# A nanobody against a carboxymuconolactone decarboxylase family protein

The most distinctive residue of this site was an arginine on a target helix, surrounded by aromatic, aliphatic and acidic side chains from the binder. The target was a bacterial carboxymuconolactone decarboxylase family protein, and the binder was a nanobody. All structures here were computer models, and all effects on binding were predicted from them rather than measured.

Target sequence: MPENENNRLKRGQAKLQEVDAEAATNVMLGLTDVAPDIATYIEEFAFGDIYSRSGLDLKQREMITVTSLLTQGDTAAQLAVHINGCLNVGLTKQEVVESFIQCLPYVGFPKVLNAVAVAKRVFASRK

Starting nanobody: EVQLLESGGGLVQPGGSLRLSCAASGRIPSSAFMAWFRQAPGKERELVSEIYGNGYTLYADSVKGRFTISRDNSKNTLYLQMNSLKPEDTAVYYCNALKLGKIGPTEYWGQGTLVTVSS

Here is the predicted structure of the unmutated complex.
């Protein structure tokens, strides 16, 4: 096989730690009781494969992730993780808000206002 | 409409512990975000901690490692376990619920419970 699961898992765990160490601890542990394979898919596929591609840096990837979650809606818990991730990988609070503003013409005010409400809470936790 | 009622505040010595509770009257959707805020005299209200439905928690830097937020959906109750209390933790503590809906966010606030940390 070109790459075994152990290498993808280790790479994914390291990448997740870089993006949001608190989610690596509290969110992933919450999955192990019921759906441990989903936790593995998050680590291997989302972080080990997709987030580890060379074509974009982590700032670009996190900005795309939060705007995608905003657009989908009903994703506030994941949005909180990735807004925190935006700040961890070096985006500023202003850049996060600008990415949400960019969505207004295409998704409308309610989804953007919901995302801003989540961002306000994440920002407050980081002083 | 949701009403929130805090309890468990009081006077405690530095290094002590308290457990705050927030009982909700009415149905809080599992999708609502629950949080604790506090306001010290002469200061602005600040976020203490927040809990999300997926188990993600956020803490202000000043309370990390000392406070633990938790939620019991079967009792419709939010908790804050406060350990190693300091005089700087003296404040009115408010329970908060944030509901995100199709027309945007809605917030619900409790009336607050006073915590005093003093010798």
């Amino acid at each position: 096989m070109p790459e075994n699961e152990n290498n993808r898992l280790k790479r994914g765990q390291a990448k997740l730690q870089e993006v949001d160490a608190e989610a690596a601890t509290n969110v992933m542990l919450g999955l192990t009781d019921v759906a441990p394979d989903i936790a593995t898919y998050i680590e291997e596929f989302a972080f080990g494969d997709i987030y580890s591609r060379s074509g974009l840096d982590l700032k670009q990837r996190e900005m795309i992730t939060v705007t995608s979650l905003l657009t989908q809606g009903d994703t506030a818990a994941q949005l909180a993780v990735h807004i925190n991730g935006c700040l961890n990988v070096g985006l500023t609070k202003q850049e996060v808000v600008e990415s949400f503003i960019q969505c207004l013409p295409y998704v409308g005010f309610p989804k953007v206002l919901n995302a801003v409400a989540v961002a306000k809470r994440v920002f407050a936790s980081r002083k | 409409e949701v009403q929130l009622l805090e309890s468990g505040g009081g006077l405690v010595q530095p290094g002590g512990s308290l457990r705050l509770s927030c009982a909700a009257s009415g149905r809080i959707p599992s999708s609502a975000f629950m949080a604790w805020f506090r306001q010290a005299p002469g200061k602005e209200r600040e976020l203490v901690s927040e809990i999300y439905g997926n188990g993600y928690t956020l803490y202000a830097d000043s309370v990390k490692g000392r406070f633990t937020i938790s939620r019991d959906n079967s009792k419709n109750t939010l908790y804050l376990q406060m350990n190693s209390l300091k005089p700087e933790d003296t404040a009115v503590y408010y329970c908060n619920a944030l509901k995100l809906g199709k027309i945007g966010p809605t917030e619900y606030w409790g009336q607050g419970t006073l915590v005093t940390v003093s010798s």

Numbering ran sequentially along each chain, without an antibody numbering scheme. That arginine, target Arg121, met binder Phe37, Glu50, Asn96, Leu98 and Glu107. Of the nanobody's binding loops, CDR2 faced target residues around Ala23 and Ala80, while CDR3 lay along Leu113, Asn114 and Ala117. Mutated positions always belong to the binder. Each mutant was built on, and compared with, the baseline, meaning the best design up to that point.

## Tyr52Val/Tyr56Phe/Leu98Pro

Tyr52Val/Tyr56Phe/Leu98Pro yielded a far looser predicted binder. In CDR2, Tyr52 had rested against target Ala77 and Ala80, and Tyr56 had hydrogen-bonded to target Asp20 and Asn84. In CDR3, Leu98 had leaned on target Arg121.

The mutant could not be placed reliably on the target, so its contacts were unknown. Valine shortened one side chain, phenylalanine removed a hydroxyl, and proline constrained the backbone. Any of these might have contributed.

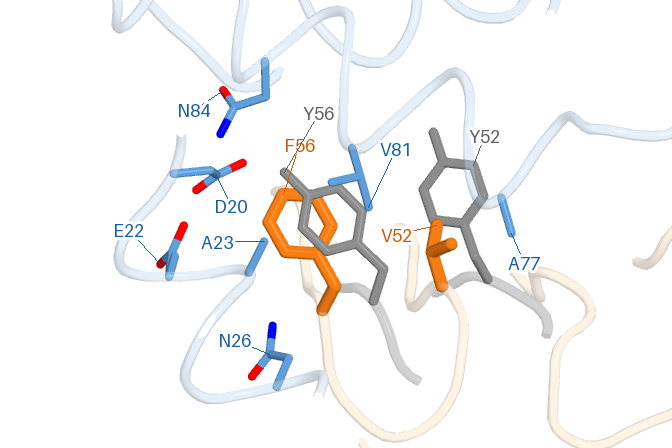
Tyr56Phe and Tyr52Val near target Asp20, Ala77 and Asn84, with old side chains gray, new ones orange and target residues blue. The close-ups each come from a single predicted structure, whose polar contacts are dashed; the description keeps to bonds found in a majority of the models.

## Phe33Ala/Leu100Ala/Ile103Ala

The binder with Phe33Ala/Leu100Ala/Ile103Ala was a stronger predicted hit and became the baseline. In CDR1, Phe33 had contacted target Ala76, whereas Ala33 only grazed target Arg121. Binder Tyr52 picked up the Ala76 contact. In CDR3, Ala100 still met target Asn114, and position 103 remained at the fringe of target Pro110.

Removing bulk may have let the loops settle more comfortably, although no single alanine could be given the credit.

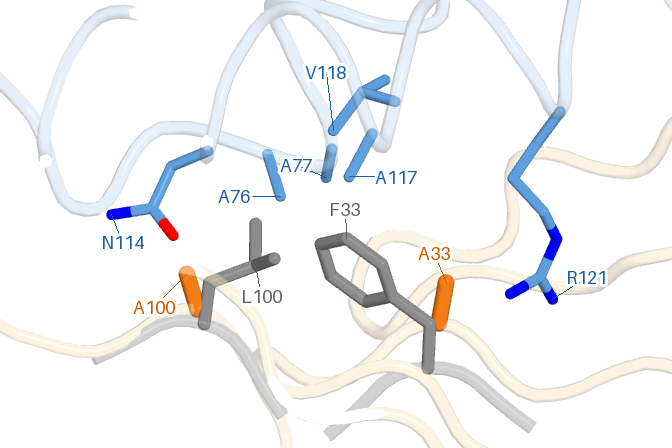
Leu100Ala and Phe33Ala, with target Ala76, Asn114 and Arg121.

## Tyr56His/Tyr59Arg

With Tyr56His/Tyr59Arg in place, the binder was predicted to underperform the baseline. Besides its hydrogen bonds, Tyr56 had lain against target Asp20, Glu22, Ala23, Val27, Ala80 and Val81. The smaller histidine kept only Ala23 and Val81, and the hydrogen bonds disappeared.

Further along CDR2, Arg59 formed a salt bridge with target Glu22, where tyrosine had merely brushed target Ser125. The new charge pair apparently could not make up for the losses at position 56.

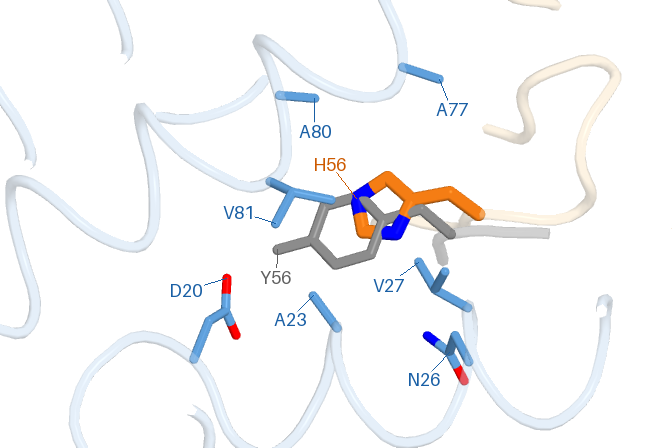
Tyr56His among target Asp20, Ala23, Val27, Ala80 and Val81.

## Lys102Arg

With Lys102Arg, the binder ranked above the baseline in predicted binding, and the mutation was carried forward. This CDR3 position had only marginal contact with target Pro110, before and after, and it stayed positively charged. The gain belonged to this mutation alone, but the contacts did not explain it.

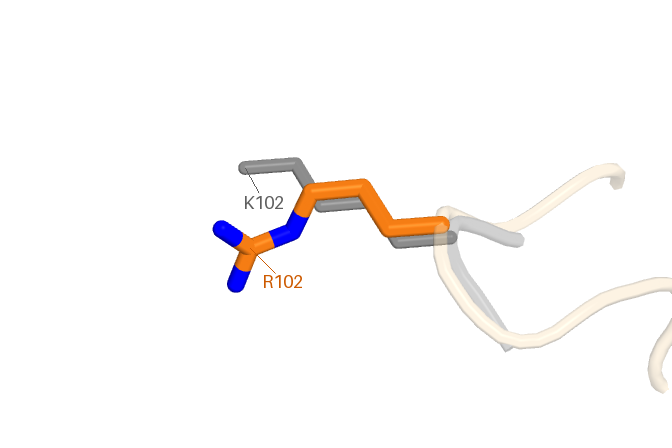
Lys102Arg, with no target residue near enough to be drawn.

## Gly101Arg

Gly101Arg yielded a looser predicted binder. The backbone hydrogen bond from this CDR3 position to target Asn114 survived, but the long side chain added no contact. Elsewhere, binder Leu58 lost touch with target Arg121.

Glycine can adopt backbone angles that other residues find costly, so arginine may have strained the loop and shifted the fit.

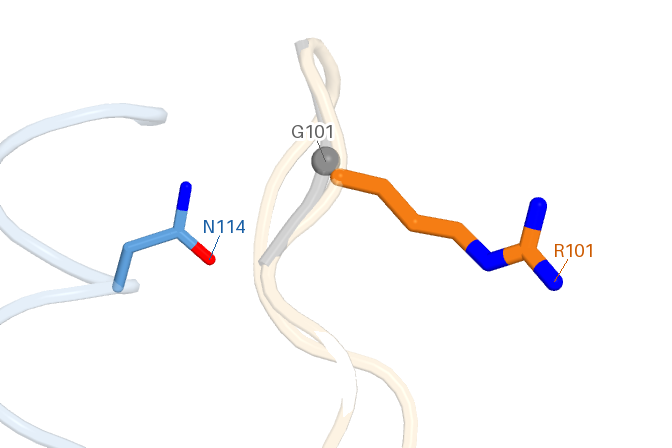
Gly101Arg beside target Asn114.

## Gly53Ser/Glu107Gln

The binder with Gly53Ser/Glu107Gln was a stronger predicted hit and became the baseline. In CDR3, Gln107 replaced a salt bridge to target Arg121 with a neutral hydrogen bond. Binder Glu50 already paired with that arginine, so a second acid may have been dispensable.

In CDR2, Gly53 had made no lasting contact, and Ser53 just reached target Ala77. Its neighbors gained more: Tyr52 reached target Val118, and Asn54 hydrogen-bonded to the backbone of Ala77. Serine may have steadied the loop, but the mutations were never tested separately.

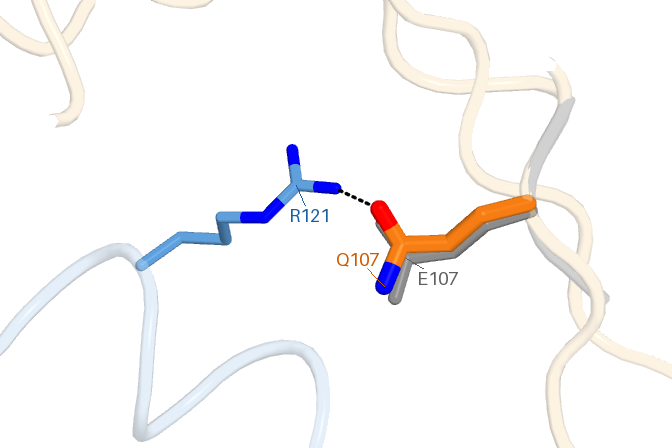
Glu107Gln beside target Arg121.

## Tyr52His/Ala103Val

With Tyr52His/Ala103Val in place, the binder was expected to underperform the baseline. Tyr52 had spanned target Ala76, Ala77, Ala80 and Val118, while histidine covered only Ala77 and Ala80. Binder Asn54 also lost target Val27, although framework Leu47 gained target Ser125.

Val103 stayed peripheral to target Pro110. The likelier cause was therefore the smaller, more polar ring at position 52, which faced a nonpolar patch.

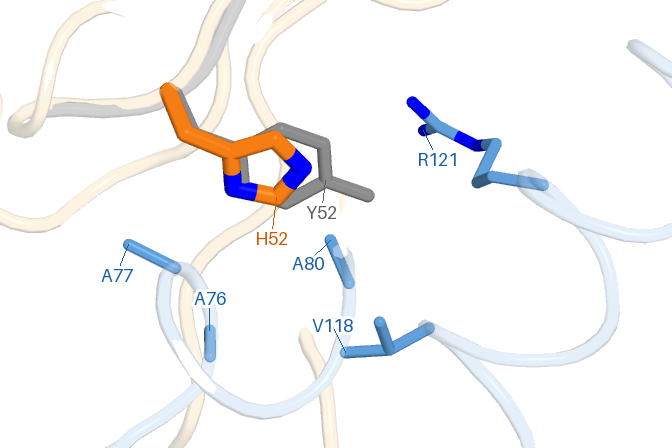
Tyr52His with target Ala76, Ala77, Ala80 and Val118.

## Tyr56His

With Tyr56His alone, the binder ranked below the baseline in predicted binding. Histidine retained only target Ala80 and Val81, giving up the hydrogen bonds to Asp20 and Asn84 and the rest of the tyrosine's packing.

This isolated a mutation previously paired with Tyr59Arg. Histidine can form hydrogen bonds, but it seemed too short to do so here. Tyrosine offered both a broad ring for the nonpolar residues and a hydroxyl at its far end.

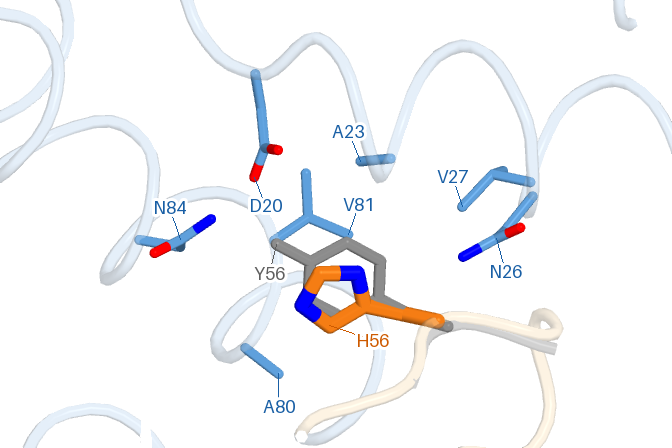
Tyr56His with target Asp20, Ala80, Val81 and Asn84.

## Leu58Ile/Tyr59Phe/Leu98Ser

Leu58Ile/Tyr59Phe/Leu98Ser yielded a much looser predicted binder. In CDR2, Leu58 had contacted target Arg121, Val122 and Ser125, and its isomer isoleucine missed Val122. Phe59 remained marginal to Ser125. In CDR3, Leu98 had covered target Ala117 and Arg121, whereas serine scarcely reached the arginine. Binder Tyr52 also lost target Val118.

An arginine's stem is a useful packing surface, and a small polar residue probably left it poorly covered. Each mutation's share of the loss remained unknown.

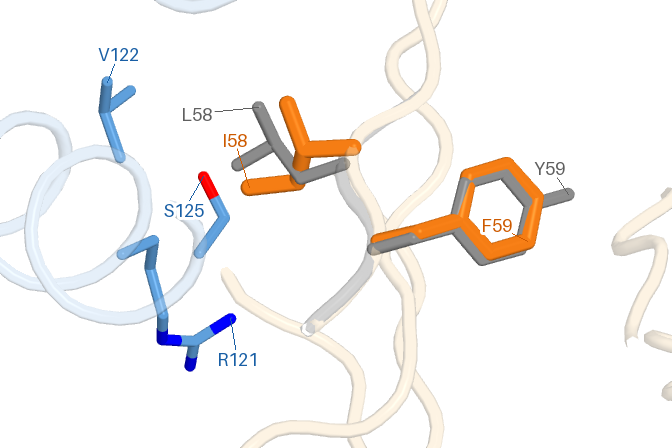
Leu58Ile and Tyr59Phe near target Arg121, Val122 and Ser125.

## Leu58Phe/Pro105Ser

The binder with Leu58Phe/Pro105Ser was a far weaker predicted hit. Phe58 kept target Val122 and Ser125 but traded Arg121 for Asn84. In CDR3, Pro105 had nestled against target Leu113, Asn114 and Ala117. Serine exchanged that packing for backbone and side-chain hydrogen bonds to Asn114.

Binder Leu47 moved from target Arg121 to Ser125, Tyr52 lost target Val118, and Asn54 lost target Val27. The added hydrogen bonds apparently did not offset this widespread disturbance.

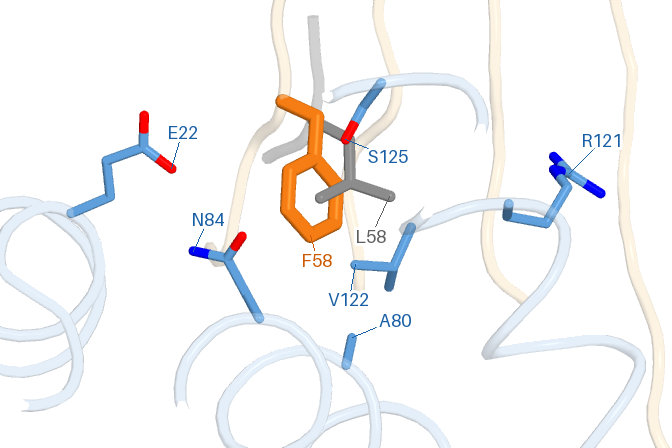
Leu58Phe with target Asn84, Arg121, Val122 and Ser125.

## Leu58Glu/Asn96Gln/Leu98Phe

With Leu58Glu/Asn96Gln/Leu98Phe in place, the binder was predicted to fall far short of the baseline. All the original residues had met target Arg121, the leucines by packing and CDR3's Asn96 by a hydrogen bond.

No trustworthy bound arrangement emerged. A charge near target Val122, or crowding of the arginine by larger side chains, was plausible as a cause but could not be confirmed.

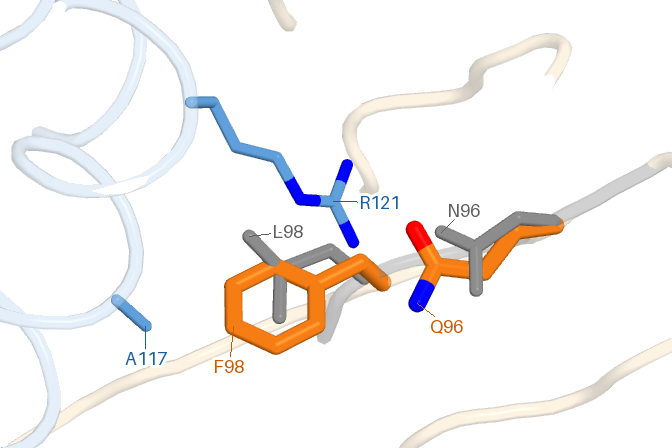
Leu98Phe and Asn96Gln, laid onto the earlier design's pose, near target Ala117 and Arg121.

## Thr57Val/Pro105Ala

With Thr57Val/Pro105Ala, the binder ranked far below the baseline in predicted binding. Position 57 in CDR2 only skimmed target Glu22 and Asn26 with either residue. Ala105 made a backbone hydrogen bond to target Asn114 but lost proline's packing. Binder Asn54, Leu58 and Ala100 lost target Val27, Arg121 and Asn114, respectively, while Leu47 gained target Ser125.

Both replacements of Pro105 thus lost the same packing, suggesting that its ring supplied nonpolar surface and held the loop in shape. Each, however, came with another mutation.

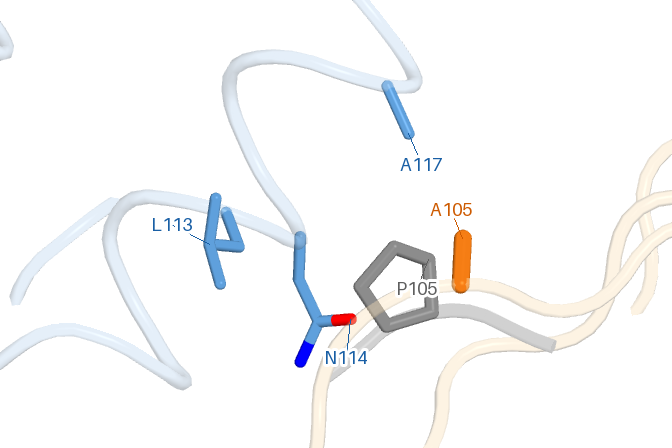
Pro105Ala with target Leu113, Asn114 and Ala117.

## Ala103Phe/Gly104Phe

Ala103Phe/Gly104Phe yielded a looser predicted binder. Phe103 only brushed target Pro110 and Leu113. Phe104 did settle against Leu113, where glycine had been peripheral to Pro110 and Asn114. However, binder Pro105 lost target Asn114, and Leu47 shifted from target Arg121 to Ser125. The extra bulk in CDR3 may have displaced more useful contacts than it created.

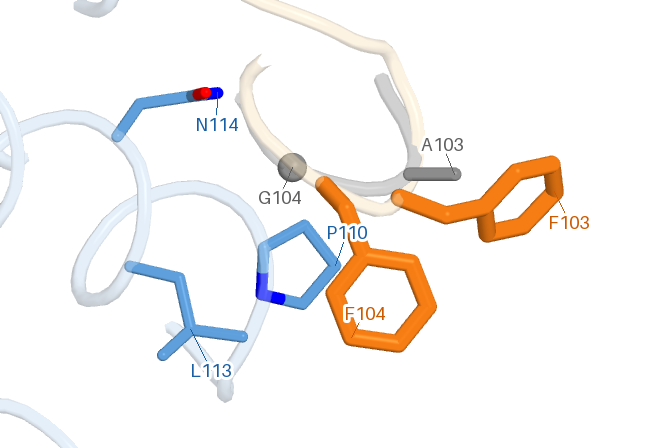
Gly104Phe and Ala103Phe near target Pro110, Leu113 and Asn114.

## Tyr52Leu

The binder with Tyr52Leu was a weaker predicted hit. Like histidine, leucine kept target Ala77 and Ala80 but lost Ala76 and Val118. Binder Asn54 and Leu58 also lost target Val27 and Arg121, respectively.

Since this mutation stood alone, it indicated that being nonpolar was insufficient here. The patch seemed to need tyrosine's reach and breadth.

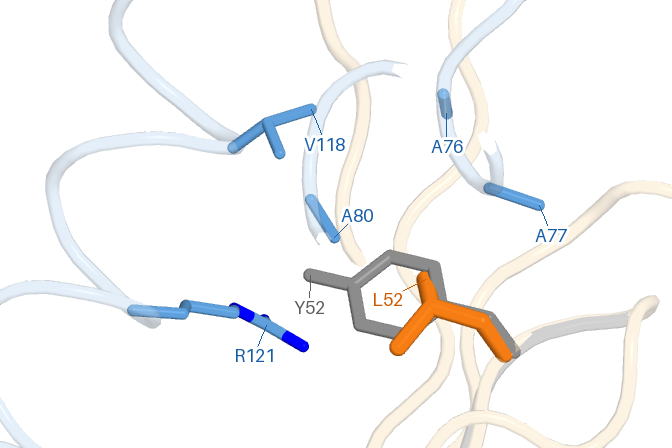
Tyr52Leu with target Ala76, Ala77, Ala80 and Val118.

## Gly55Arg/Leu58Lys/Tyr59Asp

With Gly55Arg/Leu58Lys/Tyr59Asp in place, the binder was expected to underperform the baseline by a wide margin. Arg55 reached target Gly30, where glycine had grazed Asn26, and Asp59 stayed marginal to target Ser125. Lys58 kept Ser125 but abandoned target Arg121 and Val122 for a salt bridge with Glu22.

Binder Glu50 lost its salt bridge to Arg121, and Leu47 again moved from that arginine to Ser125. These CDR2 charges seemed to gain outlying contacts at the expense of central ones.

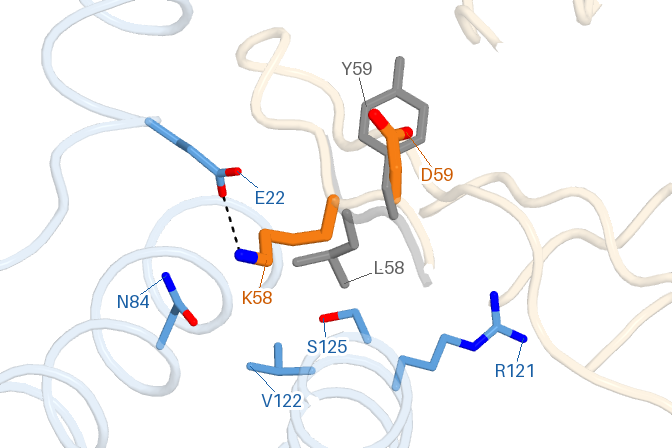
Leu58Lys and Tyr59Asp with target Glu22, Arg121, Val122 and Ser125.

## What this target wanted from a binder

The best design carried Phe33Ala/Gly53Ser/Leu100Ala/Lys102Arg/Ile103Ala/Glu107Gln. Its interface was modelled with confidence, and it was predicted to bind far better than the starting nanobody.

Final nanobody: EVQLLESGGGLVQPGGSLRLSCAASGRIPSSAAMAWFRQAPGKERELVSEIYSNGYTLYADSVKGRFTISRDNSKNTLYLQMNSLKPEDTAVYYCNALKAGRAGPTQYWGQGTLVTVSS

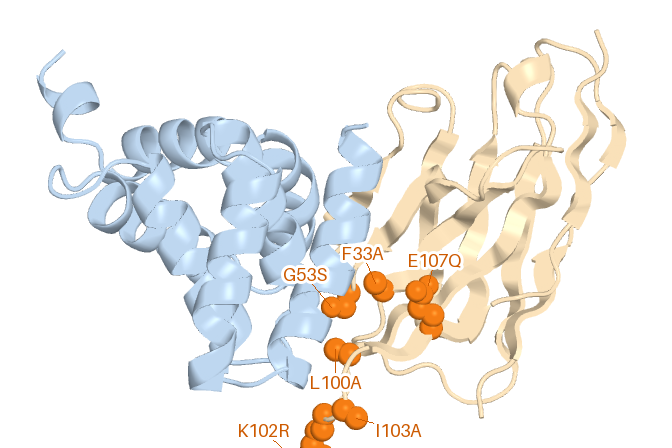
The final complex, with the target pale blue, the binder pale orange and side chains that differ from the start as orange spheres.

The predictions favored keeping target Arg121 surrounded. Binder Phe37, Leu47, Leu58 and Leu98 supplied packing, Glu50 a salt bridge, and Asn96 and Gln107 hydrogen bonds. In CDR2 they favored tyrosine at 52, spanning a nonpolar patch, and at 56, combining packing with hydrogen bonds to target Asp20 and Asn84. In CDR3 they favored Gly101 beside target Asn114, and Arg102 for reasons that remained unclear.

Support for Leu58, Leu98 and Pro105, and for Ser53, Gln107 and the alanines at 33, 100 and 103, came only from combined mutations. The predictions argued against shrinking the tyrosines at 52 and 56, adding bulk at 101, 103 and 104, and trading close nonpolar packing for new hydrogen bonds or for salt bridges to target Glu22.